# Designing a minibinder against flagellar FliJ

A leucine on a loop near the start of the bacterial flagellar protein FliJ offers a greasy side chain to a 66-residue minibinder. More leucines and a valine on the target's helices extend this hydrophobic patch, with charged and polar residues around it.

Target sequence: MSKPFEFQLEKVLEYREQLEEQAKGALALAKAARETQAARVTALEEQLRKHLLTENTSHSSANDMWLWRQYKDALTQDLSVERVNLNTLELKLQRCRTEAVERSKEKKLLEKLKATQAKKHHDEENARQEKENDEMATLRYKSQNF

Starting binder sequence: SDDDDDDKEELFKLLMKILFELLKSGDGDPKLIAAVFKILMEFFPDKVDKKVLKKMYKKLKKIMNQ

Co-folded model of the target and the binder:
Amino acid sequence: MSKPFEFQLEKVLEYREQLEEQAKGALALAKAARETQAARVTALEEQLRKHLLTENTSHSSANDMWLWRQYKDALTQDLSVERVNLNTLELKLQRCRTEAVERSKEKKLLEKLKATQAKKHHDEENARQEKENDEMATLRYKSQNF
Amino acid sequence: SDDDDDDKEELFKLLMKILFELLKSGDGDPKLIAAVFKILMEFFPDKVDKKVLKKMYKKLKKIMNQ
């Protein structure tokens, strides 16, 4: 009766679906890495804050003052490094977001094309069926008059 | 919005990208290549002149032979 619709670019659409899935996976990994690094930065910030609160109460000798300063400088250096790492991961996260959006857009464009062609196919099959119905009605009329 | 003009321009760019990928790979399915050409001619007749397509096909065929 009616012919089934076949999308000639189905394999291309399937490939674009795979690309979207891969981009979403990369985005999820980038989010997790950024969250882990953000937690490291926050932990170092709290360690430094707590250490700075002891400046006036922990110095009973010149050696104690020197050790306090050495630890403060170490925390400050570590924090500087980890903040750079966080910024790098934030940039990667933004690139992954852009890629996921572009892959989703490409898939949706092909889905829309498929829908347009399916509608064209449906309309063409309805027009053909209407013509067949009209021809059958004419044949029945002729048969009844004989 | 239902901005059909933006979608058509994006679809044209994507179809051209897909066509180039199929021709460059060297193992592109001829049925897929023909289907992309057919869709381009049907949906974008004003952007796709047969002379332009012939010129593009010759350039890409040369790349495929390398």

All structures and binding changes here come from a computer model's assessment of each mutant's interface, and none is measured.

At the start, the binder's first helix lays L11, L14 and I18 against a patch that includes target V12, L109, L110 and L113. Its D7, K17 and E21 form salt bridges with target K112, E106 and R16, respectively. The second helix covers target Q8 and L9 and reaches L113, T116 and K120. Each mutant is made from, and compared with, the working design, meaning the best so far.

## 1. What do E21K and A35K do together?

Predicted binding is about the same, so neither is kept. Binder position 21 loses its salt bridge with target R16, while K35 gains a hydrogen bond to target Q8. Some packing on target L9 and L110 goes, and binder L11 picks up target L109. The gains and losses may cancel.

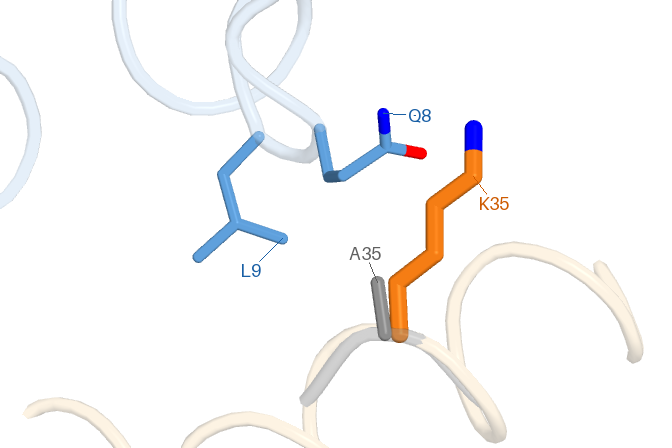
Binder A35K near target Q8 and L9, with the old side chain gray, the new one orange and target residues blue. Throughout, dashed lines are the polar contacts of just the one model drawn; some don't hold up in repeat predictions, and the text doesn't count them.

## 2. How does the pair E10A and L32I fare?

This mutant is predicted to bind better and becomes the working design. In the binder's first helix, A10 rests on target L109 as the glutamate did. In the second, position 32 moves from target L9 and V12 to K11. Alanine favors helices and removes a charge beside a leucine, which may help, but either mutation could be responsible.

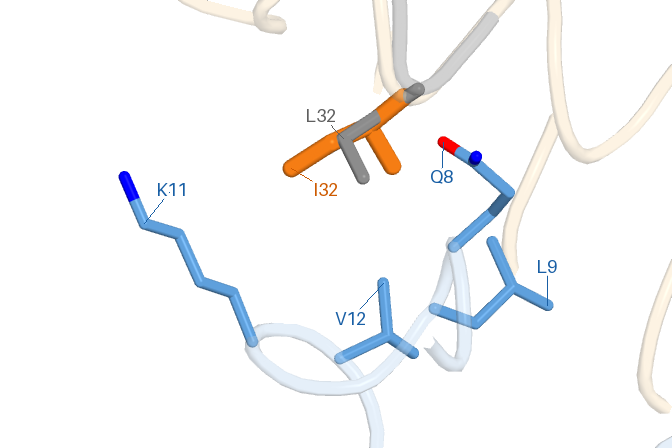
Binder L32I with target Q8, L9, K11 and V12.

## 3. What follows from L14A with E21L?

Predicted binding is far worse. Binder L14 had lain against target E106, L109 and L110, and E21 had paired with target R16. The mutant cannot be placed reliably, so its contacts are unknown. Trimming a central leucine plausibly leaves a hollow, though its effect is not separated from that of E21L.

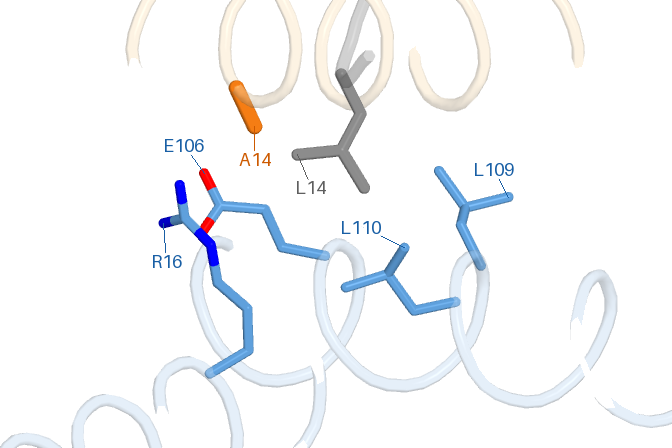
Binder L14A with target R16, E106, L109 and L110.

## 4. What about E21W alone?

The mutant is predicted to bind worse, and its position on the target is uncertain. Losing the salt bridge to target R16 is probably not the whole explanation, since the E21K mutant loses it too at no net cost. A bulky, rigid ring may fit this polar edge poorly.

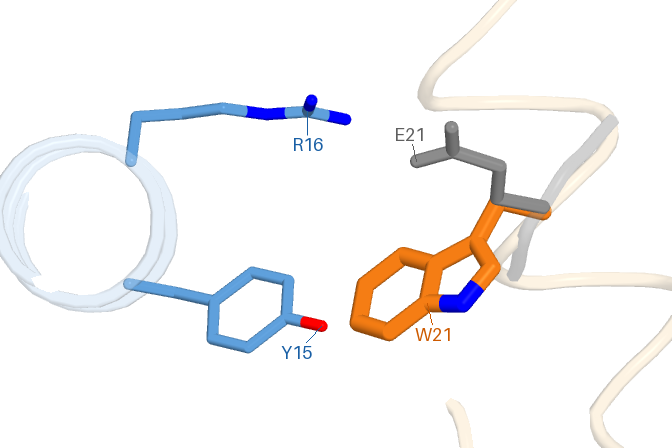
Binder E21W beside target Y15 and R16.

## 5. Does I18A make a difference?

Predicted binding hardly changes, and the working design keeps I18. This first-helix isoleucine sits against target V12 and L110, whereas alanine only grazes V12 and R16. That packing appears dispensable when the replacement is small, nonpolar and comfortable in a helix.

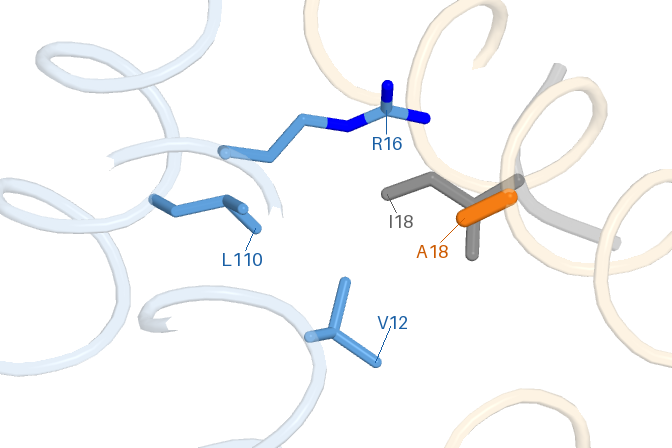
Binder I18A with target V12, R16 and L110.

## 6. What happens with A35I?

This single mutation is predicted to make binding far worse. Binder A35 lightly touches target Q8 and L9, and with isoleucine no dependable arrangement emerges. Size alone is an unlikely cause, because lysine is tolerated here alongside E21K. Isoleucine branches next to the backbone and may crowd the target loop where a flexible lysine can bend away.

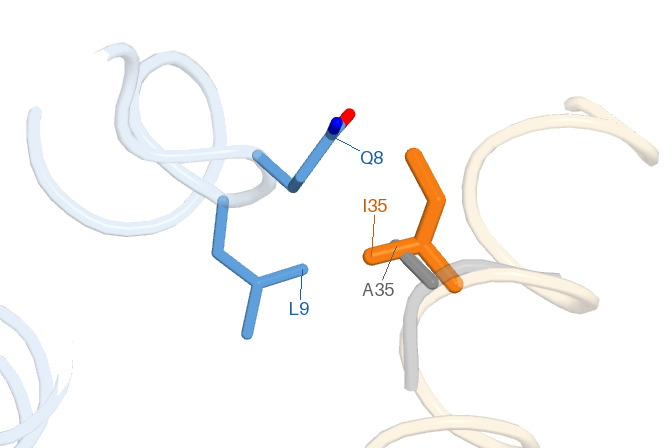
Binder A35I beside target Q8 and L9.

## 7. How do L15W and A35F affect the design?

Together they are predicted to bind far worse, with no trustworthy placement on the target. Binder L15 had just brushed target L9 from the first helix, as A35 had brushed Q8 and L9 from the second. Light contact need not mean spare room, and either large ring might obstruct the loop.

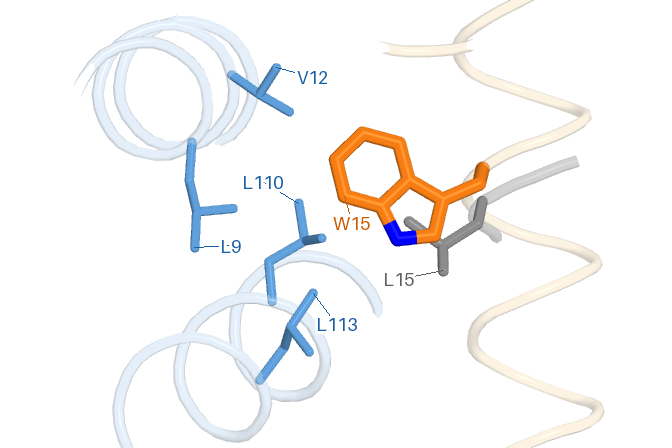
Binder L15W with target L9, V12, L110 and L113.

## 8. What does F43Y change?

Binding is predicted to be better, and F43Y joins the working design. In the binder's second helix, phenylalanine had leaned on target L113 and T116, and tyrosine retains only L113. Its hydroxyl may suit the polar border of the patch, but the contacts do not explain the gain.

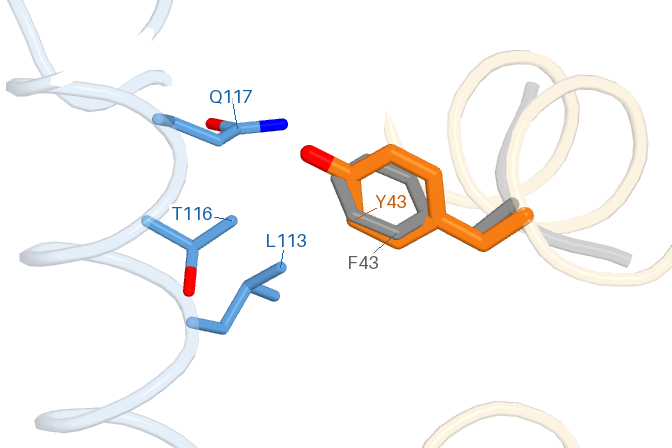
Binder F43Y with target L113, T116 and Q117.

## 9. What comes of L11M and I18P?

The prediction is far worse binding, without a reliable model of the complex. Binder L11 had touched target L113, and I18 target V12. Since alanine is tolerated at position 18, lost bulk there is a weak explanation. Proline probably disrupts the first helix by breaking its backbone hydrogen bonding, though L11M may contribute.

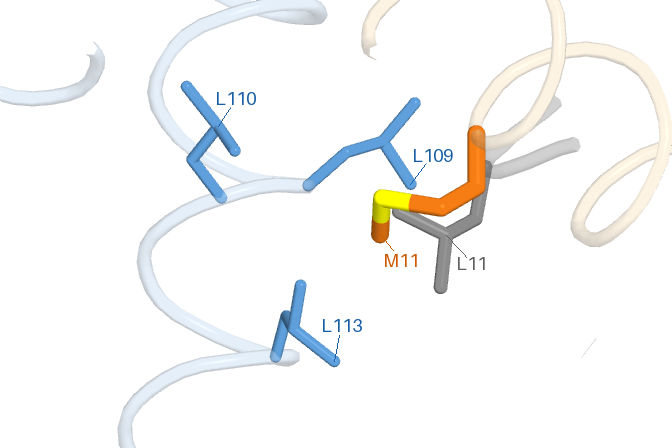
Binder L11M with target L109, L110 and L113.

## 10. How does the design respond to F20A?

It is predicted to bind about as well, and the mutation is not adopted. Neither phenylalanine nor alanine at this first-helix position makes lasting contact with the target, which fits the lack of effect.

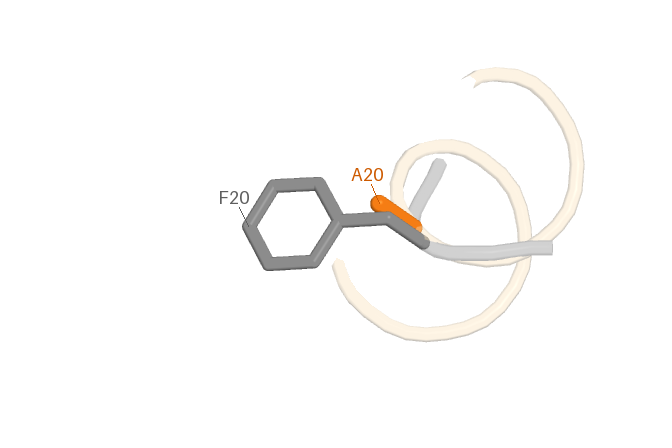
Binder F20A, with no target residue near enough to draw.

## 11. What do D3F, D7E, I39Y and D49L do in combination?

The mutant is predicted to bind better, and all four mutations are carried forward. In the binder's opening loop, F3 lies on target K112, L113 and T116, where aspartate had no stable contact. Binder E7 keeps the salt bridge to target K112 and now also packs against it. Binder Y39 preserves the isoleucine's contacts with target L9 and L113, reaches Q117 and hydrogen-bonds to Q8. Position 49, in the third helix, stays clear of the target.

Elsewhere, binder K38 gains a hydrogen bond to target Q8, binder E42 and Y43 bond to target Q117, and binder L11 loosens from target L113. Wider hydrophobic cover and the new polar network could both matter, and no single mutation can claim the gain.

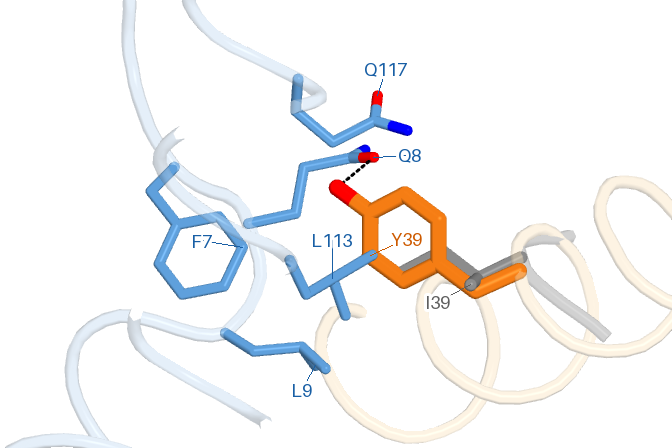
Binder I39Y with target F7, Q8, L9, L113 and Q117.

## 12. What is the effect of K38P?

Predicted binding gets worse. Proline gives up the lysine's hydrogen bond to target Q8, and neighboring binder Y39 loses its own. Packing of binder V36 on target L9 and of binder E7 on target K112 also disappears. These wider losses suggest that proline distorts the second helix.

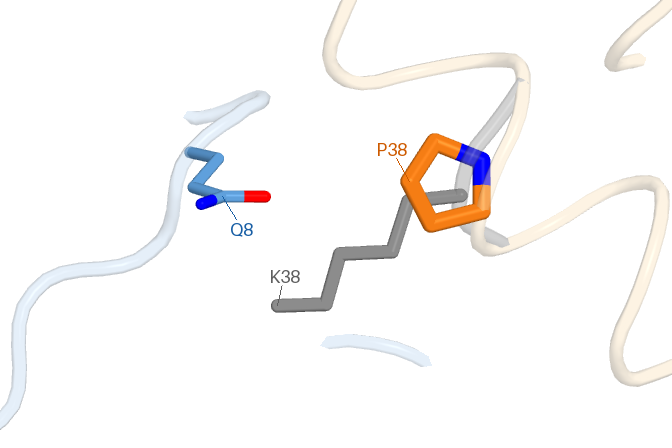
Binder K38P beside target Q8.

## 13. Where do L11T and V36E lead?

They lead to far worse predicted binding. Binder V36 had nestled against target L9, which glutamate only skims. Binder L11 had lightly touched target L109 and L113, and threonine grazes just L109. The hydrogen bonds from binder K38 and Y39 to target Q8 vanish, as does binder A10's packing on target L109. A charge beside the target's loop leucine is a likely cause, though V36E is not tested alone.

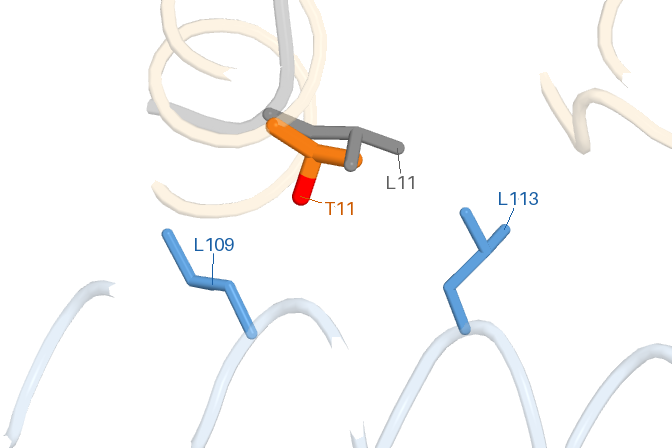
Binder L11T with target L109 and L113.

## 14. How does K17R with Y39A turn out?

This mutant is predicted to bind worse. Binder R17 keeps the salt bridge to target E106 and no longer sits close to the positive target residues R16 and R103. Binder A39, however, loses the tyrosine's hold on target Q8, L9, L113 and Q117, and the hydrogen bonds from binder K38, E42 and Y43 go too. The contacts point to Y39A, suggesting that the ring also steadies its neighbors.

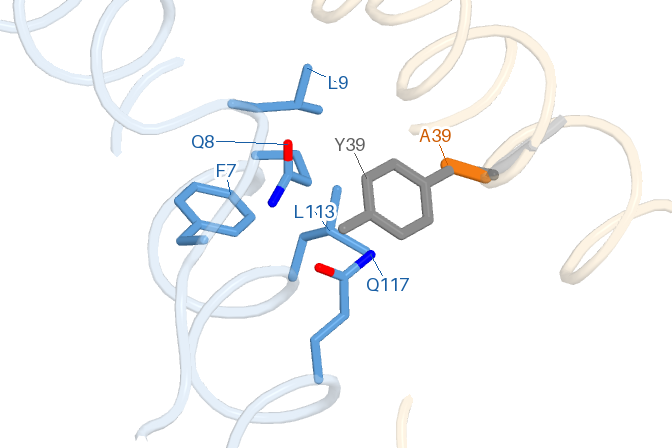
Binder Y39A with target F7, Q8, L9, L113 and Q117.

## 15. Do D2T and E21D alter binding?

The prediction is essentially level, so the working design stands. Binder loop position 2 stops packing on target T116 but keeps its hydrogen bond to K112, which is made through the backbone. The shorter binder D21 scarcely reaches target R16, again suggesting that this salt bridge is optional.

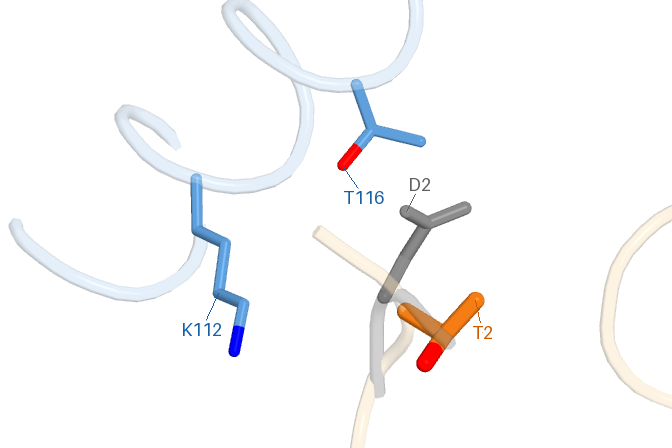
Binder D2T with target K112 and T116.

## 16. What does L23M bring?

It brings no appreciable change in predicted binding and is not kept. Neither leucine nor methionine engages the target consistently from this spot on the first helix, and the two are chemically similar.

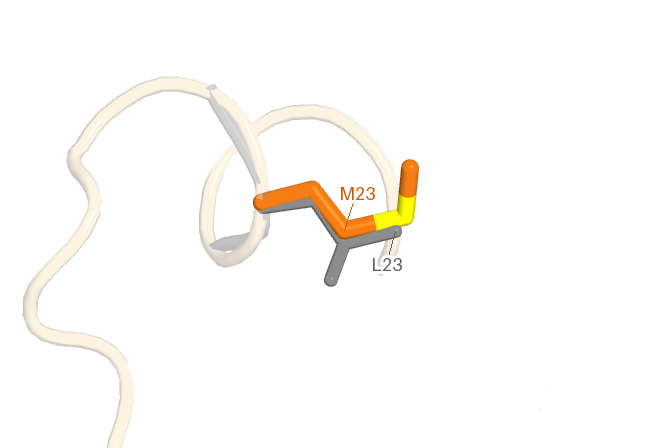
Binder L23M, with no target residue close enough to show.

## 17. What happens when E7I, I18D, A35S and E42H are combined?

Binding is predicted to be far worse, and the binder finds no well-defined position. Its E7 and E42 had formed salt bridges with target K112 and K120, and both negative charges are removed. Binder I18 had covered target V12 and L110, a greasy surface ill suited to aspartate. Serine adds a hydroxyl where binder A35 had met target Q8. Any of these could contribute.

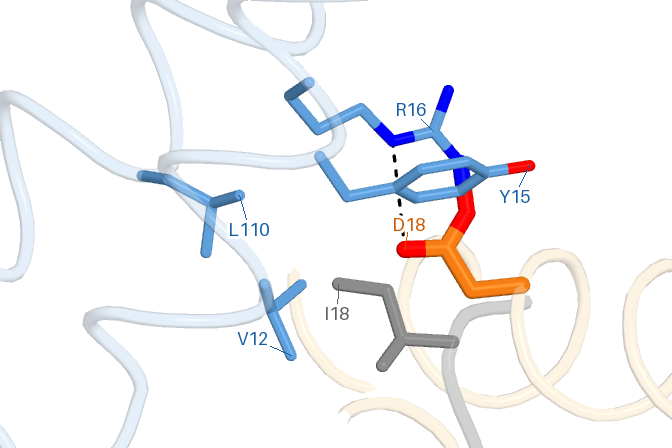
Binder I18D with target V12, Y15, R16 and L110.

## 18. How do F3W, L11Q, A35L and Y39H play out?

The mutant is predicted to bind far worse, and it settles differently on the target. Binder W3 loses the phenylalanine's contacts with target K112, L113 and T116, and Q11 loses the leucine's light touch on target L109 and L113. Binder L35 now meets target R16, E106, L109 and L110 instead of Q8, while H39 lies on target V12 and Y15 and hydrogen-bonds to R16. The second helix has thus moved onto surface that the first had occupied, and its new contacts apparently fail to replace the old ones.

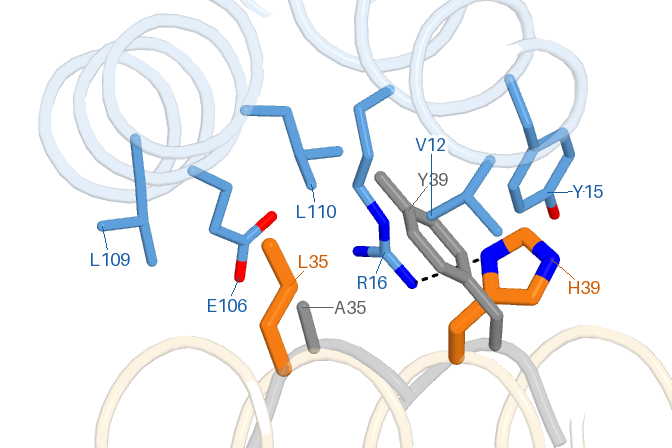
Binder Y39H and A35L, with the old binder laid onto the new pose, near target V12, Y15, R16, E106, L109 and L110.

## Which design comes out best?

Mutant 11 is the best overall. It carries D3F, D7E, E10A, L32I, I39Y, F43Y and D49L, has a confidently modelled interface, and is predicted to bind far better than the starting design.

Final binder sequence: SDFDDDEKEALFKLLMKILFELLKSGDGDPKIIAAVFKYLMEYFPDKVLKKVLKKMYKKLKKIMNQ

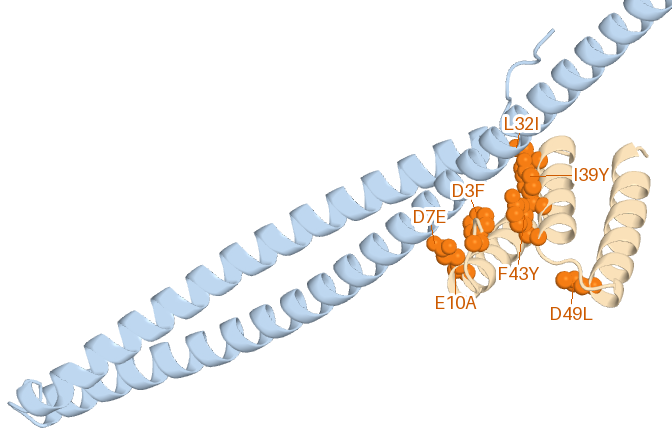
The whole final complex, with the target pale blue, the binder pale orange and side chains that differ from the start as orange spheres.

## What does FliJ want from a binder?

The predictions favor nonpolar cover for the target's leucines: binder L14 and A10 around target L109 and L110, binder V36 on target L9, and binder F3 over target L113. Where that patch turns polar, they favor tyrosines at binder positions 39 and 43, whose rings pack while they join binder K38 and E42 in hydrogen bonding to target Q8 and Q117. Of the adopted mutations, only F43Y is shown to help alone.

At the rim, the favored design pairs acidic binder residues 7 and 42 with target K112 and K120, and a basic residue 17 with target E106. The salt bridge from binder E21 and the bulk of I18 look optional, and the changes tried at positions 20 and 23 matter little.

Alanine is the safest choice at binder position 35, and the predictions disfavor isoleucine there, tryptophan at 21 and proline within the interface helices. Less certainly, because the mutations come in groups, they also disfavor shrinking binder L14 or Y39 and placing acids at the hydrophobic positions 18 and 36.